Sequence of the target, a fungal Rad50/SbcC-type AAA domain-containing protein: MASLDKMAVRGIRSFDDKSIHMIQFFSPLTVIVGYNGSGKTTIIECLKYATTGDLPPNTKGGAFVHDPNMATSHEVKAQVRLRFYNTNKVRINCVRNLQVTKKRAGGLTMKTLESLLQVDDENKPRNKVSLLHDPSSCD

Sequence of the starting 72-residue minibinder: QNYIRNAFDLGEFRLRSKEGFEFRVLRINPNAVVVGVSLPEEDDEDEDEDREPLLTPRAIERAREIARRLLQ

A model of the two together, with the target as the first chain:
């Protein structure tokens, strides 16, 4: 069975786009404890988004991405990166990217950017493999 | 997309205990459960000092109980 390792979150909900928030997972159980507003629900939402590609309910208007007004910016780029081991014990990174931009008339425009799936084996040279959305990536 | 979804068997539900703990449970697969626990709003100094357990250990114990039903 697949197992979680870590997740990195930037630019989601209350997590701003200027720092990366790392969450370490444990097997068989990870418990995240805090008061309301401490980011626990955001971590669950990020896990669901990373693993399914589905945004939380009622977030098509850009509510999942950190508010550009709070960032004092015209736009915010968000990223969720999930490192996990597949059923064959291969370490994989799944990366999801979003962008929100302020509209001239007010409100927000959200754009789903590239999603990537990368094999991340400590004992092998890293290879960039774009199996989910085939973005143009060259070094 | 289906490639990643096939690697995980997601289930989600919410619970609330009588202590006021609110749980949001995400089962990733039968061997991996993530539980988010919202503590009730209490002051740190508000506890009876005699034998009042810390909320965090009680919340973790409750989370383990929930996970026990989900883990195989």
């Amino acid at each position: 069975m697949a197992s979680l390792d870590k997740m990195a979150v930037r630019g989601i909900r209350s997590f701003d786009d200027k720092s990366i928030h790392m969450i370490q997972f444990f097997s068989p159980l990870t418990v995240i404890v805090g008061y309301n507003g401490s980011g626990k629900t955001t971590i669950i939402e990020c896990l669901k988004y990373a693993t399914t590609g589905d945004l939380p309910p009622n977030t098509k208007g850009g509510a999942f991405v950190h508010d550009p007004n709070m960032a004092t910016s015209h736009e915010v780029k968000a990223q969720v990166r999930l490192r996990f081991y597949n059923t064959n014990k291969v370490r994989i990174n799944c990366v999801r990217n979003l962008q929100v931009t302020k509209k001239r008339a007010g409100g927000l425009t959200m754009k789903t950017l590239e999603s990537l799936l990368q094999v991340d084996d400590e004992n092998k040279p890293r290879n960039k493999v774009s199996l989910l959305h085939d973005p143009s990536s060259c070094d | 997309q289906n490639y990643i979804r096939n690697a995980f068997d997601l289930g989600e539900f919410r619970l609330r205990s009588k202590e006021g703990f609110e749980f949001r449970v995400l089962r990733i697969n039968p061997n991996a459960v993530v539980v988010g626990v919202s503590l009730p709003e209490e002051d740190d100094e508000d506890e009876d000092e005699d034998r009042e357990p810390l909320l965090t250990p009680r919340a973790i114990e409750r989370a383990r109980e929930i996970a026990r039903r989900l883990l195989q």

The site comprised a target strand running from Leu29 to Gly34, the following loop, a helical stretch from Lys40 to Thr52, and nearby residues at the N-terminus and on other strands. All structures and binding outcomes were predictions, with no affinity measurements behind them. Each mutant of the binder was compared with the baseline, the best design up to that point. Initially this was the starting design, which could not be placed on the target with confidence.

Leu10→Pro/Arg24→Gln/Ala32→Val gave stronger predicted binding and became the baseline. A defined pose emerged, with loop residue Pro10 against target Thr52, Gln24 of the binder's second strand against target Ile44, and Val32 of its third strand against target Ser3 and Leu4. Removing a positive charge near the lysine-bearing target helix may have helped, as may the larger nonpolar side chain at 32, but neither was tested alone.

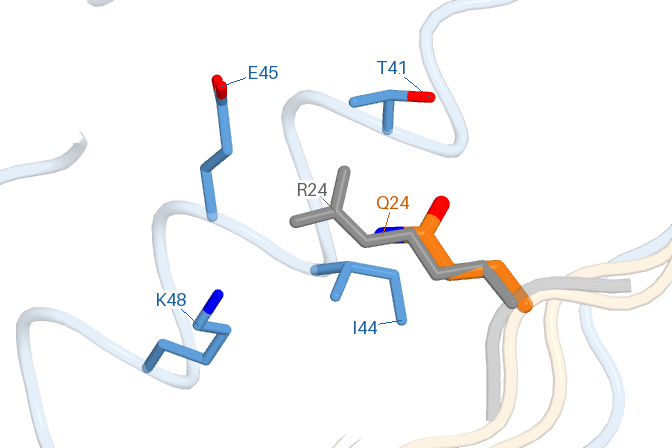
Arg24→Gln near target Thr41, Ile44, Glu45 and Lys48, with the old side chain gray, the new one orange and target residues blue. Throughout, dashed lines are the polar contacts of just the one model drawn; some don't hold up in repeat predictions, and the text doesn't count them.

Ile60→Val, in the binder's second helix, left computed binding essentially unchanged and was not kept. Both side chains only grazed target Val31 and Val33, so the missing methyl group probably contributed little.

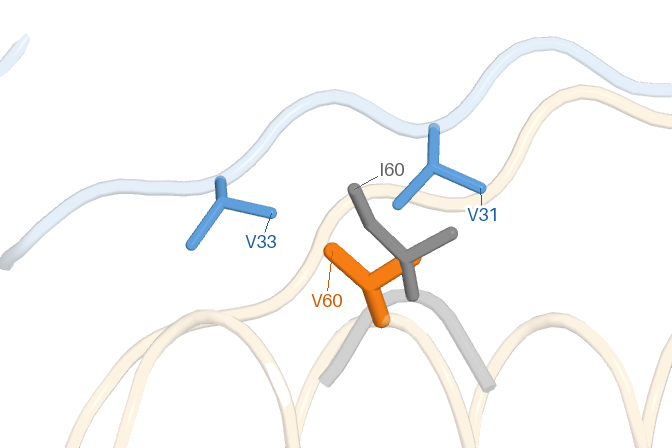
Ile60→Val beside target Val31 and Val33.

Tyr3→Arg/Val34→Thr scored below the baseline and was dropped. The mutant had no reliable pose. Tyr3, in the first helix, had hydrogen-bonded to target Asn86 and packed against Ile92 and Leu117, while Val34, in the third strand, had rested on target Phe25, Thr30 and Leu47. Either a charge at 3 or a hydroxyl at 34 could have been costly in these largely nonpolar surroundings.

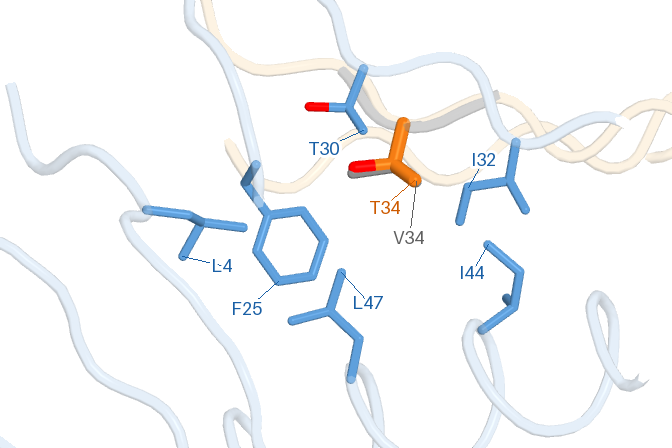
Val34→Thr among target Leu4, Phe25, Thr30, Ile32, Ile44 and Leu47.

With Asn31→Gly/Val35→Ile, computed binding went up, and both substitutions were carried forward. Ile35 preserved the third strand's backbone hydrogen bonds to target Thr30 and Ile32 and added packing against Leu29. In the preceding binder loop, Gly31 only brushed target Met1 and Pro28, whereas Asn31 had packed on Met1. The longer side chain at 35 or an easier turn at glycine could account for the gain.

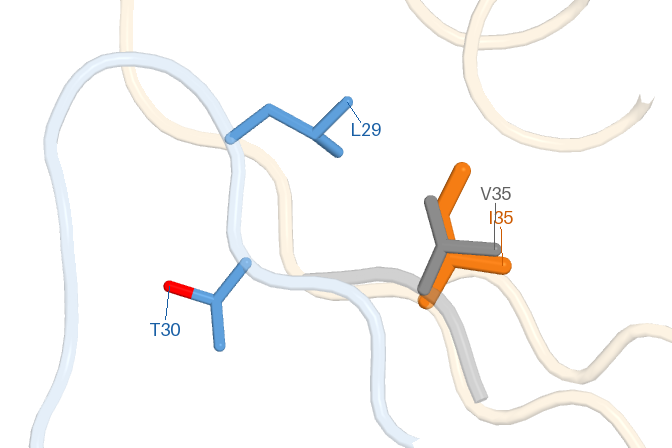
Val35→Ile beside target Leu29 and Thr30.

Predicted binding was much weaker for Gln1→Asn/Thr56→Ser, which was discarded. At the binder's N-terminus, a marginal contact with target Arg96 became a hydrogen bond. In the second helix, Ser56 lost the light touch of Thr56 on target Val33, while binder Pro53 gained packing on target Tyr35. These small changes did not explain so large a decline.

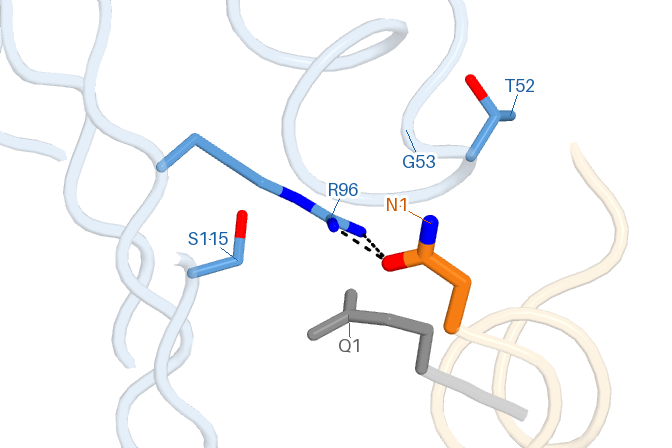
Gln1→Asn near target Thr52, Gly53, Arg96 and Ser115.

Tyr3→Met/Ser38→Thr scored above the baseline and replaced it. Met3 packed on target Leu117, as the tyrosine had. At the end of the third strand, Thr38 kept the hydrogen bond to target Lys40 but packed against Asn36 instead of hydrogen-bonding to it. Threonine retains a hydroxyl and favors strand geometry, which may have suited this position, although its effect was not separated from that of Met3.

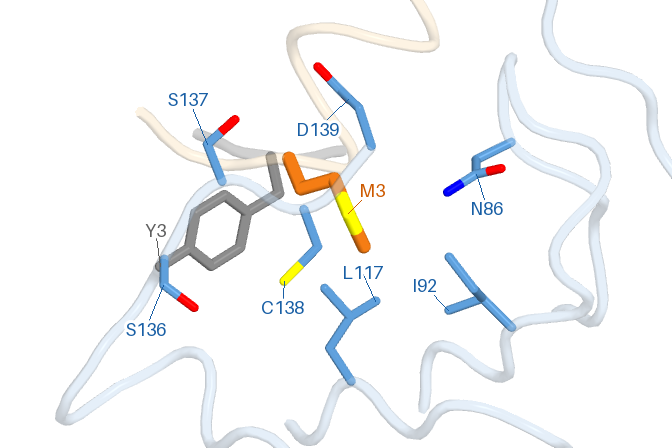
Tyr3→Met near target Asn86, Ile92, Leu117 and Ser136 to Asp139.

Pro10→Gln/Ile35→Trp sent computed binding sharply down and was rejected. No dependable pose remained, whereas Pro10 had contacted target Thr52 and Ile35 had lain on Leu29 within the paired strands. The bulky indole may have obstructed that pairing, or the binder loop may have needed proline's rigidity.

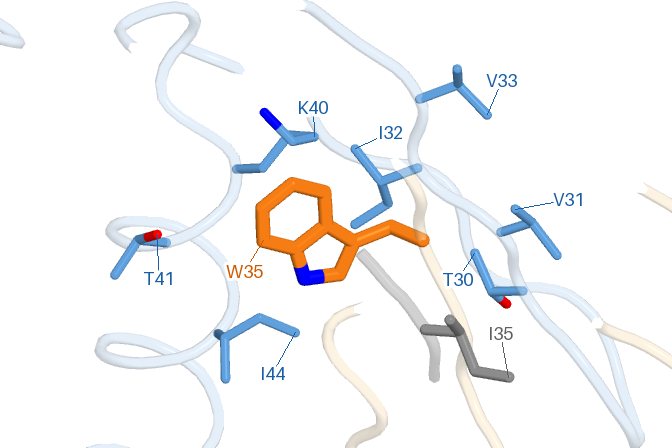
Ile35→Trp, laid onto the earlier design's pose, near target Thr30 to Val33, Lys40, Thr41 and Ile44.

Phe8→Asn/Glu12→Asp/Gly31→Asp scored about level with the baseline, which was retained. Asn8 gave up the loop's aromatic packing on target Ala2, Leu4, Thr51 and Phe84. Asp12, in the first strand, kept the salt bridge to target Lys48 without glutamate's packing, and Asp31 just reached target Pro28. Binder Ile4 lost target Phe84 and Cys94, and binder Arg5 lost its hydrogen bond to the target Thr52 backbone. New contacts, from binder Asn29 to the target Met1 backbone and binder Val37 to target Val33, may have compensated.

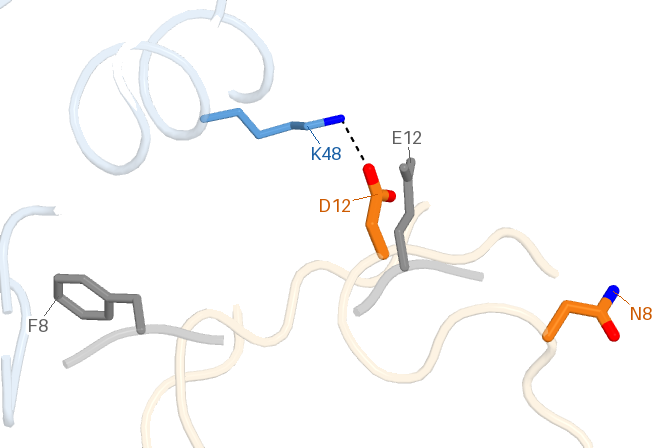
Phe8→Asn/Glu12→Asp with target Lys48, the old binder laid onto the new pose.

Met3→Ser/Val32→Ser fell far below the baseline and was set aside. Both positions exchanged a hydrophobic side chain for a small polar one, and the pose shifted. Ser3 no longer held target Leu117, and Ser32 moved from target Leu4 to Ser27 and Pro28. Binder Ile4 and Arg5 again lost their contacts, while binder Val34 and Leu55 gained target Ile32 and Val33, respectively. Since the Ile4 and Arg5 losses had been tolerated before, lost nonpolar packing at 3 or 32 was the likelier cause.

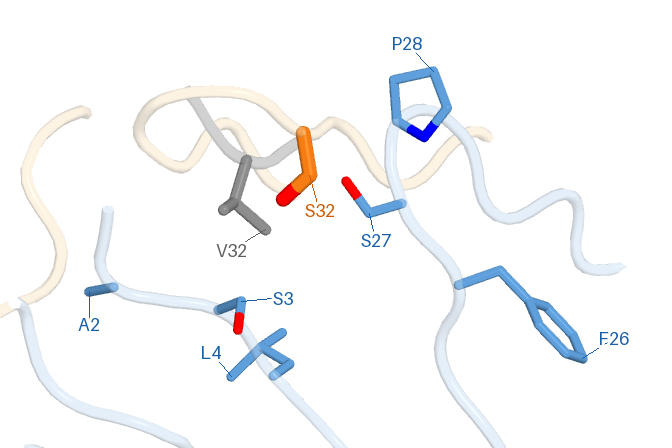
Val32→Ser near target Ala2, Ser3, Leu4, Phe26, Ser27 and Pro28.

Gly36→Ala strengthened predicted binding and was adopted. In the third strand, glycine had made only glancing contact with target Ile32, Lys40 and Ile44, whereas alanine packed against Lys40 and Ile44. The methyl group probably filled a small gap against the target helix and may also have stiffened the strand. The gain came despite binder Glu12 losing its packing on target Lys48.

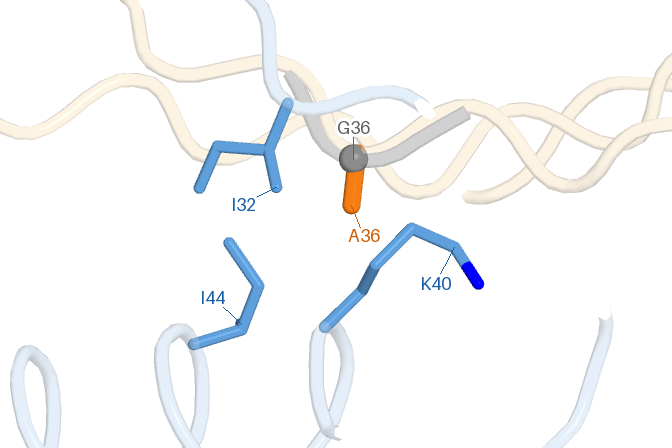
Gly36→Ala beside target Ile32, Lys40 and Ile44.

For Met3→Tyr/Leu39→Pro/Glu52→Tyr, computed binding went down steeply, and the baseline stood. Tyr3 added contacts with target Asn86 and Ile92, and position 52, in the second helix, made no lasting contact with either side chain. Pro39, just past the third strand, still packed on target Val33, Gly34 and Tyr35 but lost the backbone hydrogen bond to Gly34. Proline has no amide hydrogen to donate, making it a plausible cause. Binder Thr38 also repacked, and binder Gln1 and Gln24 lost hydrogen bonds to target Arg96 and Thr41, respectively.

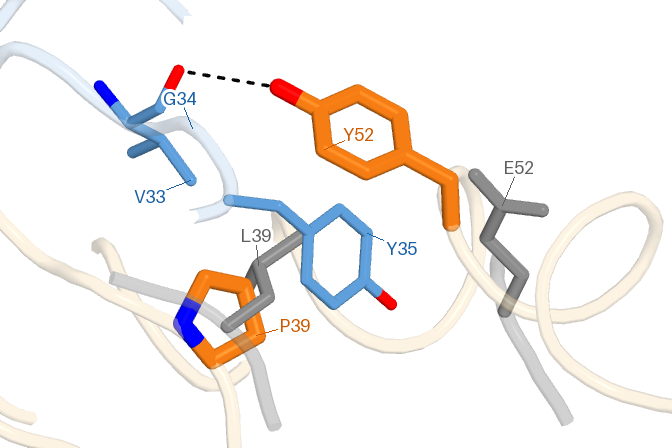
Leu39→Pro/Glu52→Tyr near target Val33, Gly34 and Tyr35.

Val33→Ala/Ala36→Gly gave much weaker predicted binding and was not pursued. Both substitutions shortened third-strand side chains. Ala33 kept the backbone hydrogen bonds to target Pro28 and Thr30 but no longer packed on Leu29, and Gly36 undid the favorable contact with target Lys40 and Ile44. Among other shifts, binder Val32 left target Leu4. Backbone pairing alone appeared insufficient without side-chain packing around it.

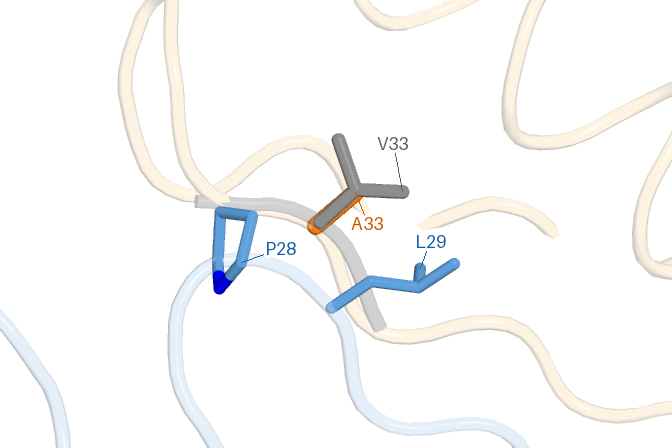
Val33→Ala beside target Pro28 and Leu29.

Gln1→Asn/Met3→Tyr/Leu39→Pro scored far below the baseline and was discarded. Asn1 maintained the hydrogen bond to target Arg96, and Tyr3 reached target Phe84, Asn86 and Ile92 as well as Leu117. Pro39 again lacked the backbone bond to target Gly34, and binder Gln24 again lost target Thr41. The repetition was consistent with a penalty for proline, but Tyr3 was present both times and could not be excluded.

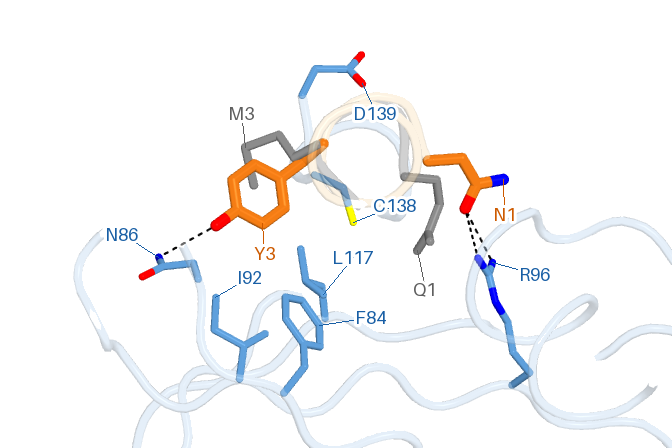
Gln1→Asn/Met3→Tyr near target Phe84, Asn86, Ile92, Arg96, Leu117, Cys138 and Asp139.

Computed binding rose with Ile4→Leu/Glu19→Asp, which became the baseline. In the first helix, Leu4 kept target Phe84 and Cys94 and exchanged Thr51 for Leu117. Binder Ile28 picked up target Thr51, and binder Ala59 packed on target Val33. Loop position 19 had no steady target contact before or after, so leucine's different branching and greater helix preference offered the more direct explanation, though an unproven one.

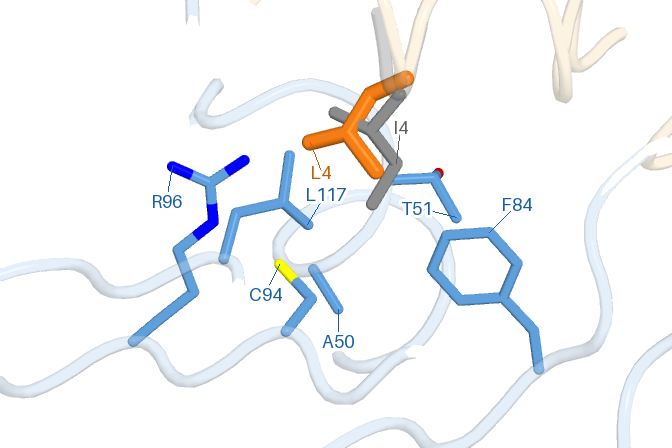
Ile4→Leu among target Ala50, Thr51, Phe84, Cys94, Arg96 and Leu117.

Ala7→Asn/Glu52→Tyr/Pro53→Arg made no appreciable difference to predicted binding and was not kept. In the first helix, where alanine had skimmed target Ala2 and Phe84, Asn7 packed on both and on Asn86, and hydrogen-bonded to the Thr87 backbone. Tyr52 bonded to the target Val33 backbone and packed on Tyr35, which also gained a hydrogen bond from binder Arg51. Arg53, like the proline, made no stable contact. The cost of removing water from these polar groups may have offset the new interactions.

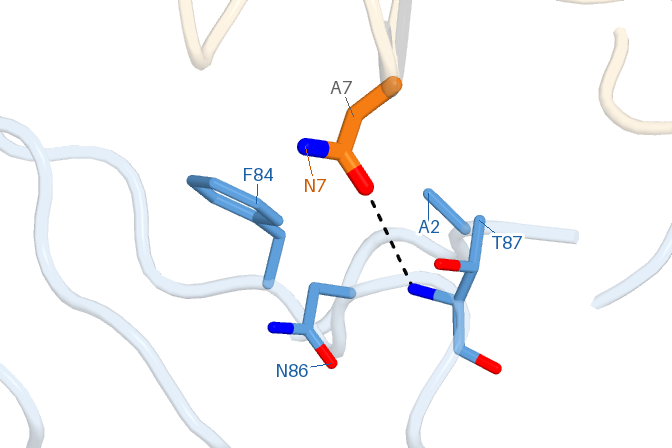
Ala7→Asn near target Ala2, Phe84, Asn86 and Thr87.

Ala7→Asn/Ile28→Leu scored on a par with the baseline, which remained in place. Asn7 formed the same contacts as before, while Leu28, in the second strand, kept target Leu4 but lost Thr51. Either both substitutions mattered little or their effects cancelled.

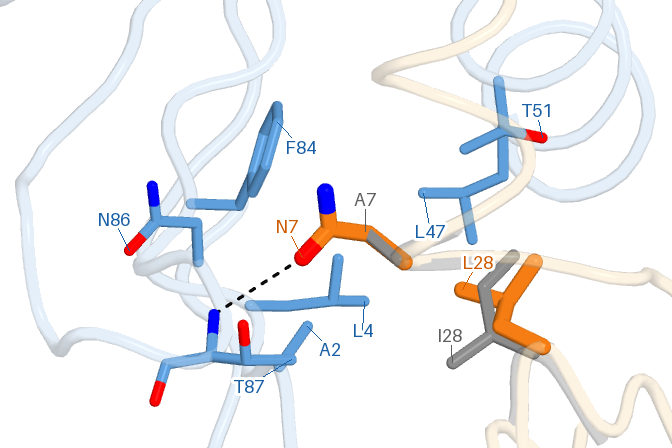
Ala7→Asn/Ile28→Leu near target Ala2, Leu4, Leu47, Thr51, Phe84, Asn86 and Thr87.

With Gln1→Asn alone, computed binding held steady, and the substitution was not adopted. Neither amide contacted the target persistently in this background. This cast suspicion on the accompanying substitutions in the earlier Asn1 mutants, although those were made on different baselines.

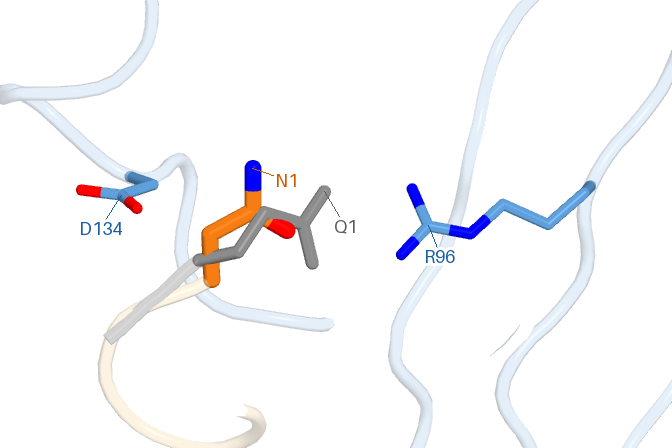
Gln1→Asn near target Arg96 and Asp134.

The best design overall combined Tyr3→Met/Ile4→Leu/Leu10→Pro/Glu19→Asp/Arg24→Gln/Asn31→Gly/Ala32→Val/Val35→Ile/Gly36→Ala/Ser38→Thr. It scored far above the starting design and had a confidently predicted interface.

Final sequence: QNMLRNAFDPGEFRLRSKDGFEFQVLRINPGVVVIAVTLPEEDDEDEDEDREPLLTPRAIERAREIARRLLQ

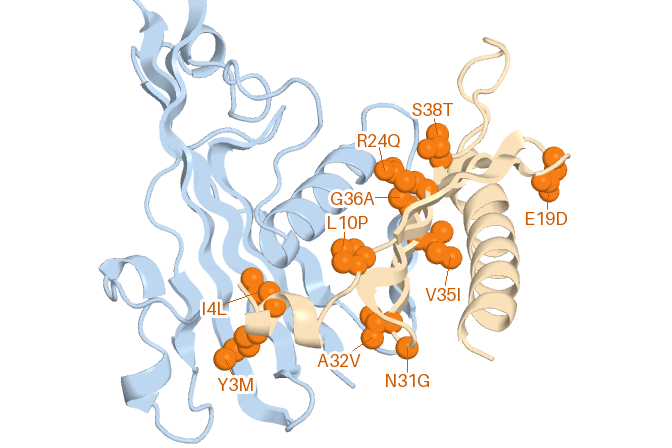
The final complex, with the target pale blue, the binder pale orange and side chains that differ from the start as orange spheres.

The predictions favored a binder strand paired with target Pro28 to Gly34 through the backbone of binder residues 33, 35, 37 and 39. Around that pairing they favored compact nonpolar side chains: Val32 on target Leu4, Val33 and Ile35 on Leu29, Val34 on Phe25 and Leu47, and Ala36 on Lys40 and Ile44. Only the benefit of Ala36 was established in isolation.

On the flanks, the favored design placed aliphatic Met3 and Leu4 on the target's Phe84, Cys94 and Leu117 patch, and Pro10 on target Thr52. Binder Leu26 and Ile28 covered the target helix, and Ala59, Ala63, Ala67 and Leu71 lay along the target strand. Polar partners were an acid at binder position 12 for target Lys48, Gln24 for Thr41 and Thr38 for Lys40.

The predictions argued against mutants with polar residues at 32 or 34, serine or arginine at 3, tryptophan at 35, truncation at 33 and 36, or proline at 39, although each was tested alongside other substitutions. Extra peripheral contacts from positions 7 and 52 brought no net computed gain, so close nonpolar packing around an intact strand pairing appeared to matter more.